The target offers a greasy patch with charge around it. L19, P78, F79 and I81 invite apolar and aromatic side chains, while the acid E22 and the lysines K69, K76 and K77 sit close by. A binder has to cover the first group without leaving polar or charged groups poorly matched. The target is an archaeal protein of the ribosomal L7Ae/L30e/S12e/Gadd45 family, possibly one domain of it.

Target sequence: MIDLIKEVKDTLKDGKVVLGAEQTTKLMKQGKLNKVFLSSNCKEDVQKDLQKYAKISKVKLVNLSIPNKELGIICKKPFSISMIGVLE

The binder is a nanobody, numbered sequentially along the chain shown.

Starting design: QVQLQESGGGLVQAGGSLRLSCAASGTIFSRLNMGWYRQAPGKERELVAGIDRDGDTYYADSVKSRFTISRDNAKNTVYLQMNSLKPEDTAVYYCAAWDYRYLDNPYWGQGTQVTVSS

Predicted starting complex, target first:
Amino acid sequence: MIDLIKEVKDTLKDGKVVLGAEQTTKLMKQGKLNKVFLSSNCKEDVQKDLQKYAKISKVKLVNLSIPNKELGIICKKPFSISMIGVLE
Amino acid sequence: QVQLQESGGGLVQAGGSLRLSCAASGTIFSRLNMGWYRQAPGKERELVAGIDRDGDTYYADSVKSRFTISRDNAKNTVYLQMNSLKPEDTAVYYCAAWDYRYLDNPYWGQGTQVTVSS
Repeated sequence: MIDLIKEVKDTLKDGKVVLGAEQTTKLMKQGKLNKVFLSSNCKEDVQKDLQKYAKISKVKLVNLSIPNKELGIICKKPFSISMIGVLE
Repeated sequence: QVQLQESGGGLVQAGGSLRLSCAASGTIFSRLNMGWYRQAPGKERELVAGIDRDGDTYYADSVKSRFTISRDNAKNTVYLQMNSLKPEDTAVYYCAAWDYRYLDNPYWGQGTQVTVSS
């Protein structure tokens, strides 16, 4: 799934994004996201909560094949990132 | 507002060591992911090392094995031990912090100069 990682990198360059579960969930509830990327090891309870709100807000959830530590590196951050919200 | 105060920079000969400190205030320290970045003249700021709130560490390849990041939650301080310094390590070093609830909002220190002479 090389295209998904390229899509994440392109989104980070071009789009407005939010990082992490707190801001992603908040903006999803406000209807301000069109997509969320999830790391392969996003915690199951967090993912289930996110799926509930995503159905209500009609937000696309995209599961990545890389773990949160590698997603953090892709975002050029010195910490793990389990999700990225893409702003409309 | 989170405030970050760096210290420990200076002049050192190649092969020497320095220890940088960054004291944080204005929030609960255990909420913070911490990092060190550096910027040499004419170059972009680059990540050097990081330590998240759980204590997991991250290093740029150029500094692995020579630099060690650590944190002391009792003193609200993060440290960067820099050993075997090279002239290429010359830069302004910046402390950075992210509250885990607001990862898009980094806080930055003012920077401390590190100069490594031949």

Structures and outcomes alike are computed here; no experiment has tested them.

In the starting model, binder residues N33 (CDR1), W98 and L103 (both CDR3) lay against the target's F79. L47, a framework residue, rested on P78. Y58 in CDR2 touched K69, P78 and F79 and hydrogen-bonded to S80. D104, late in CDR3, sat by V18 and L19.

**Mutant 1: D104L**

The edit replaced an acid in CDR3 with leucine. D104 had touched the target's V18 and L19, and its side chain had hydrogen-bonded to the L19 backbone. Scoring of D104L against the target placed it above the starting design, so it became the best design so far. L104 still packed against L19, and its own backbone now hydrogen-bonded to K77. A likely reason is that an apolar side chain suits L19 better than a charged one.

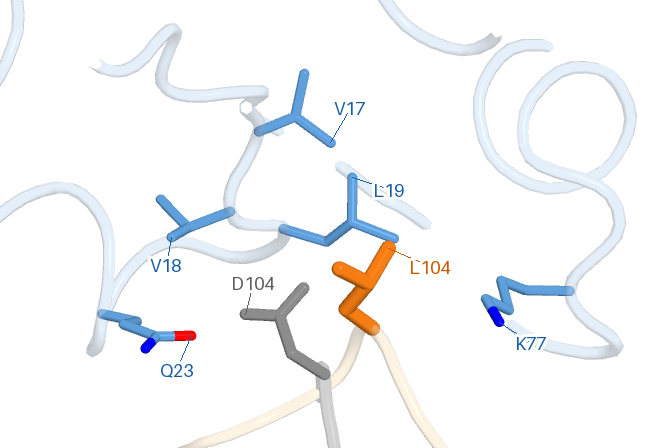
D104L in close-up, with the old side chain gray, the new one orange and the target's V17, V18, L19, Q23 and K77 blue. The close-ups each come from a single predicted structure, whose polar contacts are dashed; the description keeps to bonds found in a majority of the models.

**Mutant 2: Y100Q**

Y100, in the middle of CDR3, lay against the target's E22. The edit swapped its aromatic ring for a smaller, polar amide. There was reason to expect Y100Q to make binding weaker than in the best design so far, and it was not kept. Q100 had only marginal contact with E22, and W98 no longer touched K77. The loss of contact around E22 probably contributed.

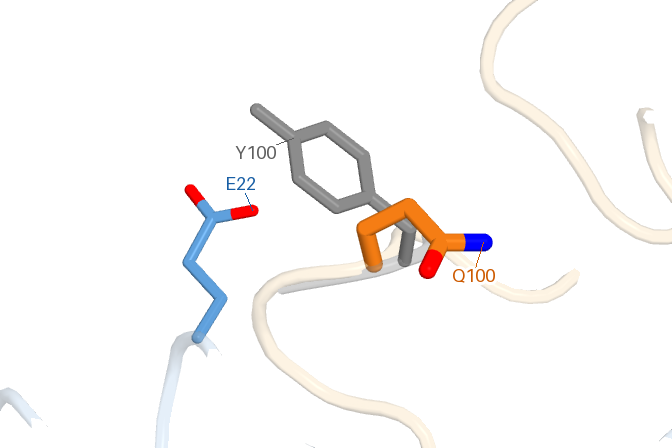
Y100Q beside the target's E22.

**Mutant 3: Y100N**

The same tyrosine was changed to asparagine, a shorter amide. Y100N was predicted to make binding weaker, and the edit was dropped. N100 did form a hydrogen bond with E22, and the binder's D52 picked up contact with F79. These gains leave the result unexplained, though the smaller side chain may simply have covered less of the target.

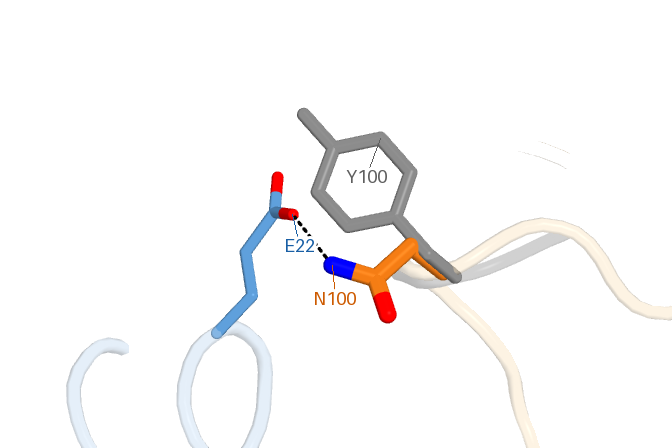
Y100N beside the target's E22.

**Mutant 4: Y58S**

By this stage Y58, in CDR2, was modelled against P78 alone. The edit cut its large ring down to a small hydroxyl side chain. The Y58S variant probably bound the target about equally well, and the best design so far stayed as it was. S58 hydrogen-bonded to the backbone of P78, which may have offset the lost ring contact.

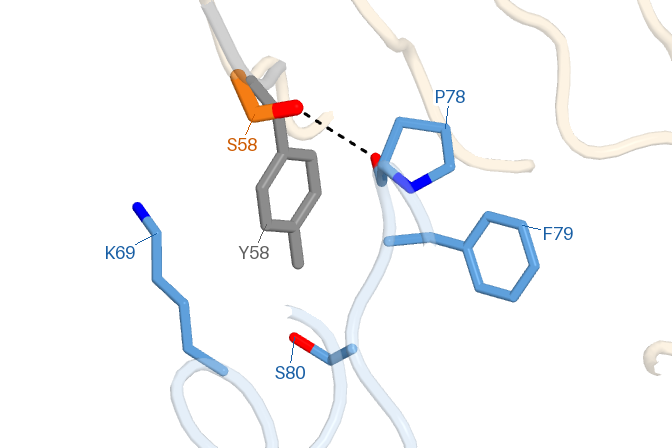
Y58S in close-up, with the target's K69, P78, F79 and S80.

**Mutant 5: Y102T**

Y102, in CDR3, packed against the target's Q23. Threonine is much smaller and has no ring. The binder bearing Y102T was predicted to stick to the target worse than the best design so far, which was retained. T102 made no lasting contact with the target, and the neighboring R101 lost its touch on E22. The short side chain probably could not replace what the ring had covered.

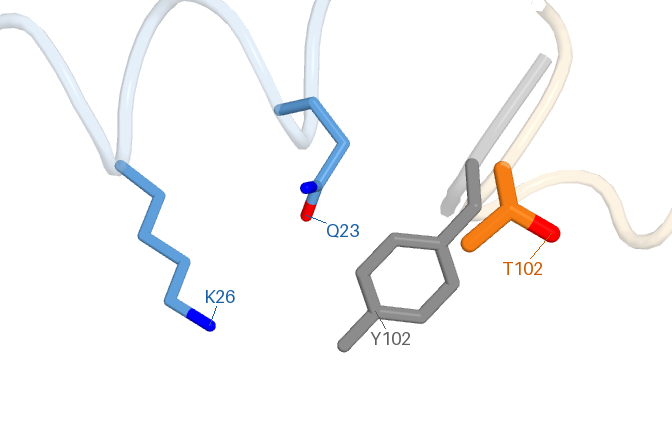
Y102T in close-up, with the target's Q23 and K26.

**Mutant 6: Y102E**

Here the same tyrosine became glutamate, trading the ring for a negative charge. Scoring of Y102E against the target placed it below the best design so far, and it was set aside. E102 hydrogen-bonded to Q23 in place of the tyrosine's packing. That bond evidently did not make up for the lost aromatic surface, if the model is right.

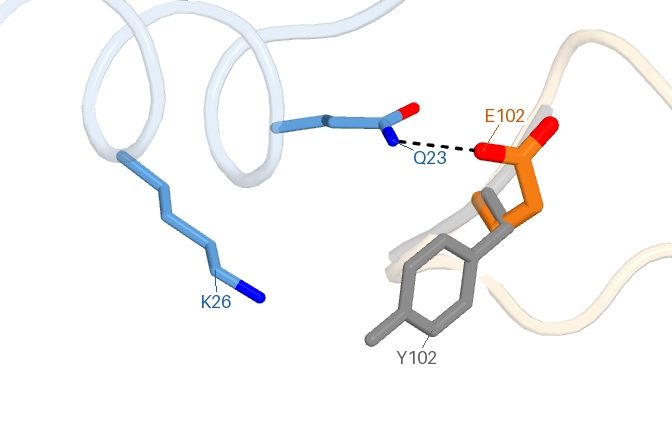
Y102E in close-up, with the target's Q23 and K26.

**Mutant 7: G50T and Y58F**

Two CDR2 edits came together. G50 had the slightest of contacts with P78, while Y58 packed on it. Threonine added bulk at 50, and phenylalanine kept the ring at 58 but removed its hydroxyl. There was reason to expect the pair to make binding much weaker, and neither edit was kept. The model gave no trustworthy placement for this binder, so there were no new contacts to interpret, and the two edits cannot be separated.

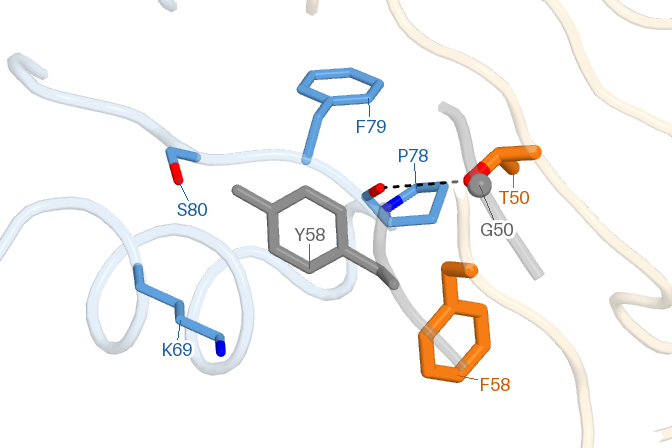
G50T and Y58F in close-up, with the target's K69, P78, F79 and S80.

**Mutant 8: Y100L**

Y100, still resting on E22, was changed to leucine, which is apolar and has no ring. Y100L was predicted to make binding far weaker, so the tyrosine stayed. L100 had little more than a trace of contact with E22. An apolar side chain has little to offer a charged acid, which is a plausible reason.

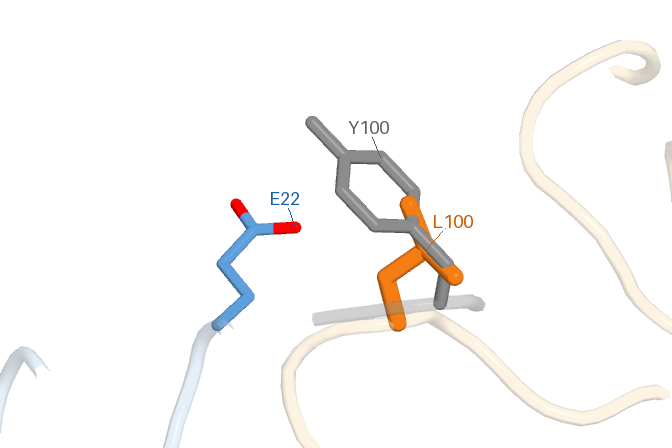
Y100L beside the target's E22.

**Mutant 9: Y58E**

Y58, packed on P78, was replaced by glutamate, an acid within reach of the target's K69. The Y58E variant probably bound the target worse, and it was not carried forward. Yet E58 formed a salt bridge with K69 and kept its contact with P78. The contacts do not explain the result; the cost of stripping water from a charged group is one possibility.

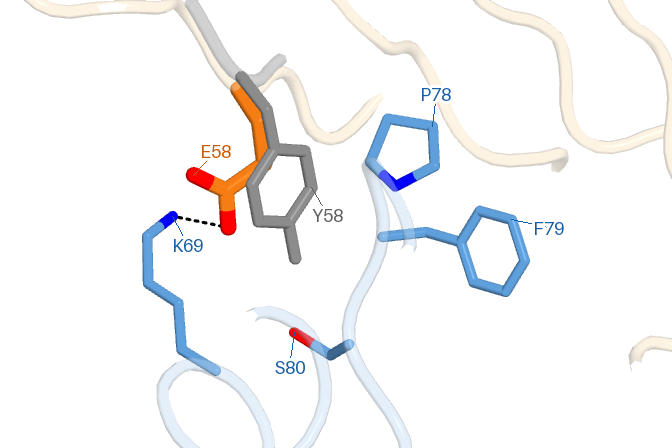
Y58E in close-up, with the target's K69, P78, F79 and S80.

**Mutant 10: N33F and W98Y**

This mutant exchanged two residues near F79. N33 touched F79, and W98 spanned K77, P78 and F79. The edits put a ring at 33 and a smaller ring at 98. The binder bearing both was predicted to stick to the target worse than the best design so far, which remained in place. Both new residues kept the old contacts, and Y37 gained a hydrogen bond to the backbone of K76, but R101 lost E22. Tyrosine's smaller aromatic surface may have mattered, though the pair hides each edit's share.

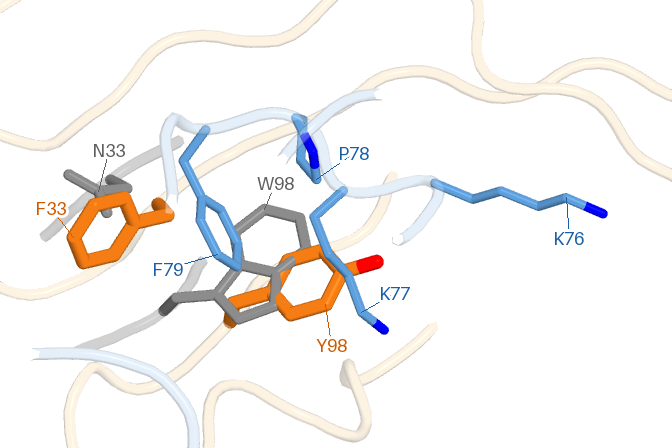
N33F and W98Y in close-up, with the target's K76, K77, P78 and F79.

**Mutant 11: I51M**

I51, in CDR2, only grazed P78. Methionine is also apolar, but longer and more flexible. Scoring of I51M against the target placed it below the best design so far, and isoleucine was kept. M51 grazed P78 in the same way, so the contacts do not account for the drop.

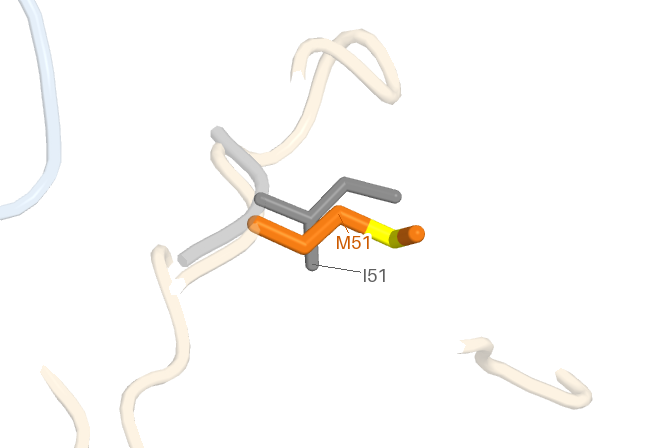
I51M in close-up, with no target residue near enough to be drawn.

**Mutant 12: N33D and Y102S**

N33 lay on F79 and Y102 on Q23. The edits gave position 33 a negative charge and cut 102 down to a small hydroxyl side chain. There was reason to expect this pair to make binding much weaker, and both edits were discarded. The model could not place the binder reliably. An acid facing the aromatic F79 is a plausible problem, but so is the missing tyrosine.

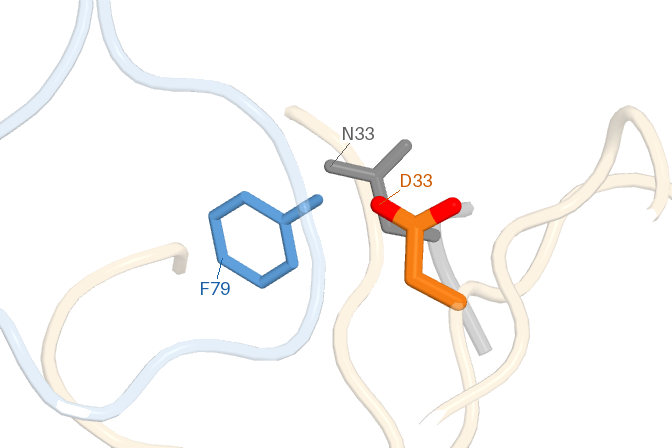
N33D, one of this mutant's two edits, beside the target's F79.

**Mutant 13: G50A and Y58N**

G50 just brushed P78, and Y58 packed on it. Alanine added a single methyl group at 50, while asparagine replaced the ring at 58 with a small amide. Together they were predicted to make binding stronger, and this mutant became the best design so far. A50 now packed on P78, and the N58 side chain hydrogen-bonded to P78's backbone, although W98 lost K77. The two small residues may fit together against P78, but neither was tested alone.

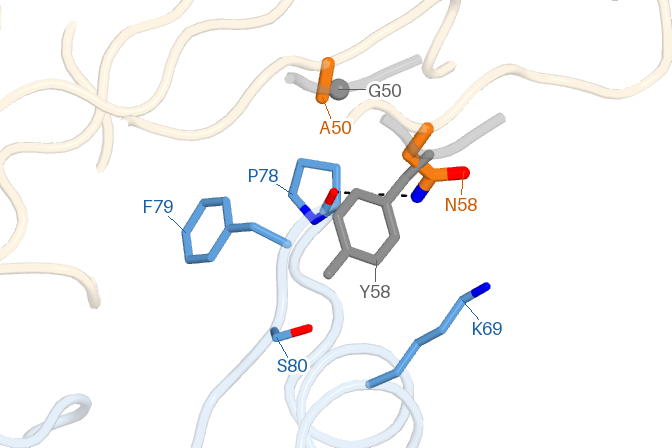
G50A and Y58N in close-up, with the target's K69, P78, F79 and S80.

**Mutant 14: R31N and Y100Q**

R31, in CDR1, had no lasting contact with the target, and Y100 lay on E22. The edits removed a positive charge at 31 and brought glutamine back to 100, now in the new background. The R31N and Y100Q variant probably bound the target better, and it became the best design so far. N31 still touched nothing, but Q100 this time held its packing on E22. The changed background or R31N may be why glutamine now fared differently; the contacts cannot say which.

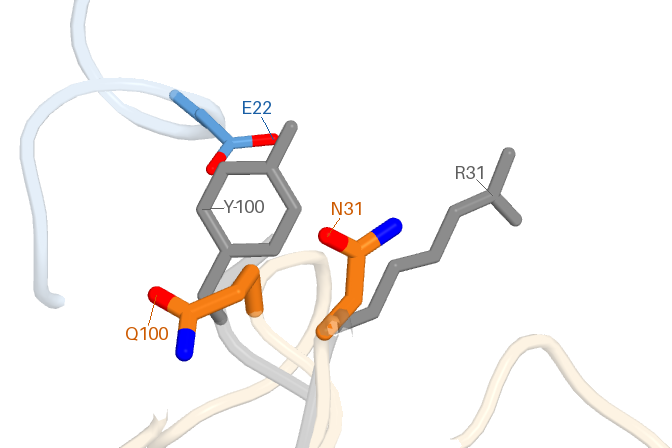
R31N and Y100Q in close-up, with the target's E22.

**Mutant 15: W98Y and L104F**

W98 packed on P78 and F79; L104 packed on L19, with its backbone hydrogen-bonded to K77. The edits shrank one aromatic residue and introduced another. The binder bearing both was predicted to stick to the target far worse than the best design so far, which was kept. Y98 held the same contacts, and F104 even added V17 and V18 while keeping the K77 bond. More contact did not mean a better prediction; the bulkier ring at 104 may have fitted poorly.

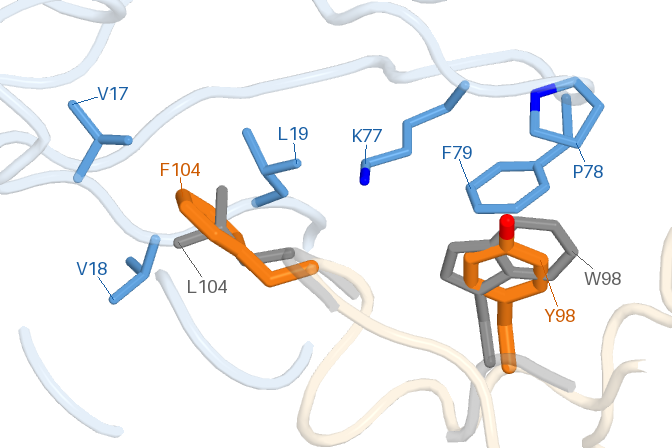
W98Y and L104F in close-up, with the target's V17, V18, L19, K77, P78 and F79.

**Mutant 16: N33M and L104H**

N33 touched F79, and L104 covered L19. Methionine brought a flexible apolar chain to 33, and histidine a polar ring to 104. Scoring of the pair placed it far below the best design so far, and it went no further. M33 stayed on F79. H104 kept its backbone bond to K77 and gained packing and a side-chain hydrogen bond at V17, but gave up L19. Losing that apolar contact may have hurt, though N33M could share the blame.

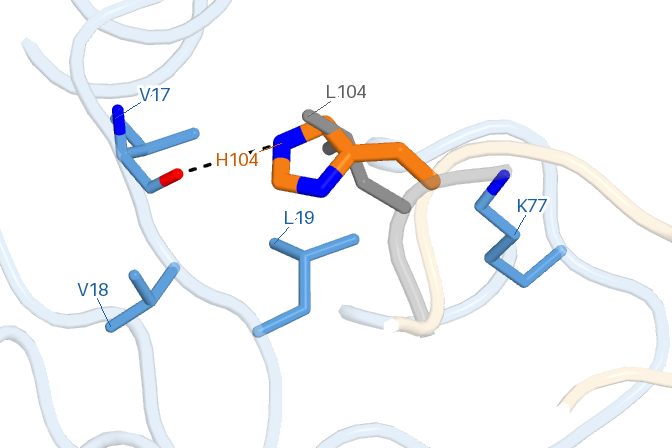
L104H, one of this mutant's two edits, with the target's V17, V18, L19 and K77.

**Mutant 17: A50Q and L103I**

A50 packed on P78, and L103 on L19 and F79. Glutamine was a much larger, polar replacement at 50; isoleucine kept 103 apolar but changed its shape. There was reason to expect the pair to make binding much weaker, so both edits were rejected. No dependable placement emerged. Glutamine's size at 50 is one suspect, but L103I was never separated from it.

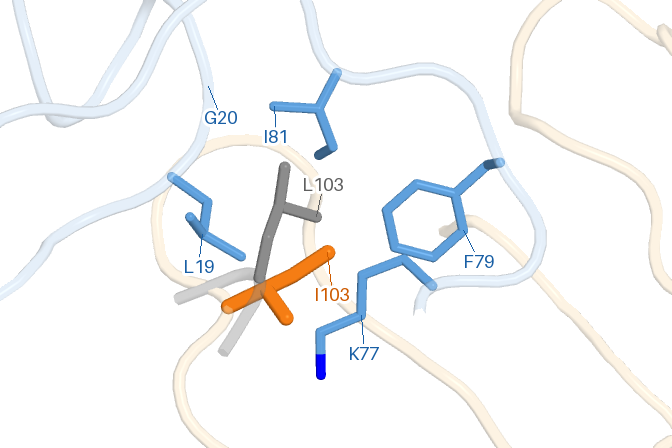
L103I, one of this mutant's two edits, laid onto the earlier design's pose, with the target's L19, G20, K77, F79 and I81.

**Mutant 18: N33E and L104D**

N33 lay on F79 and L104 on L19. The edits placed an acid at each position, returning 104 to its starting residue. Together they were predicted to make binding far weaker, and neither was adopted. Again the binder could not be placed with confidence. Negative charge against apolar F79 and L19 is a reasonable explanation, with the shares unknown.

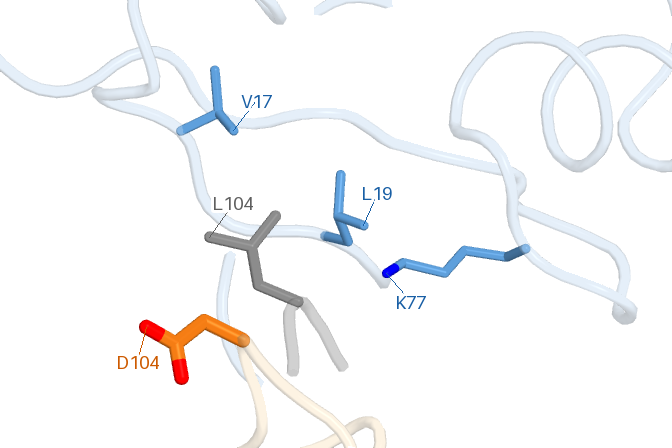
L104D, one of this mutant's two edits, laid onto the earlier design's pose, with the target's V17, L19 and K77.

**The design that remained**

The best design overall was the R31N and Y100Q mutant, which also carried D104L, G50A and Y58N. Its predicted binding was far better than the starting design's.

Final design: QVQLQESGGGLVQAGGSLRLSCAASGTIFSNLNMGWYRQAPGKERELVAAIDRDGDTNYADSVKSRFTISRDNAKNTVYLQMNSLKPEDTAVYYCAAWDQRYLLNPYWGQGTQVTVSS

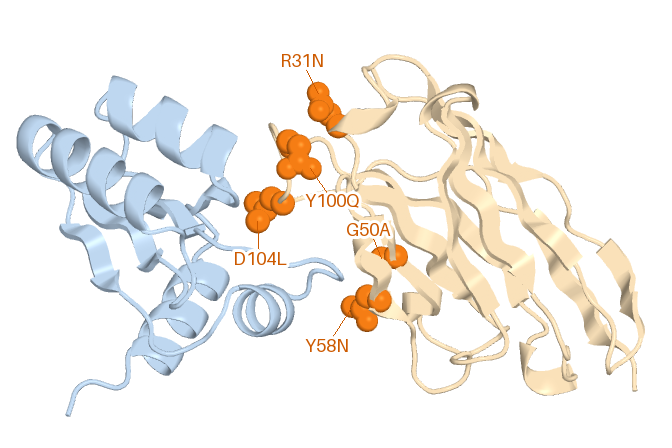
The whole final complex, with the target pale blue, the binder pale orange and the side chains that differ from the start shown as orange spheres.

**What this target wants from a binder**

The predictions favor an apolar core. At 104, leucine on L19 has the clearest support, since D104L was tested alone; the paired edits to phenylalanine, histidine and aspartate all fared far worse. L103 covers L19 and F79, and W98 covers P78 and F79. Keeping both is prudent, though their replacements were tried only in pairs.

Around P78, the predictions favor small residues: alanine at 50 with asparagine at 58, whose side chain reaches the P78 backbone. Bulkier residues at 50 appeared only in failing pairs, and glutamate at 58 scored worse despite its salt bridge to K69. N33 is best left on F79, since every pair that changed it lost ground.

Near E22, position 100 needs a side chain that keeps contact. Tyrosine did so early on, and glutamine did so only in the later background; leucine did poorly. In the final model, R53 also forms a salt bridge with E22. Tyrosine at 102, against Q23, is worth keeping. Avoid acids facing L19 or F79, and do not take an added hydrogen bond or salt bridge as proof of a better binder.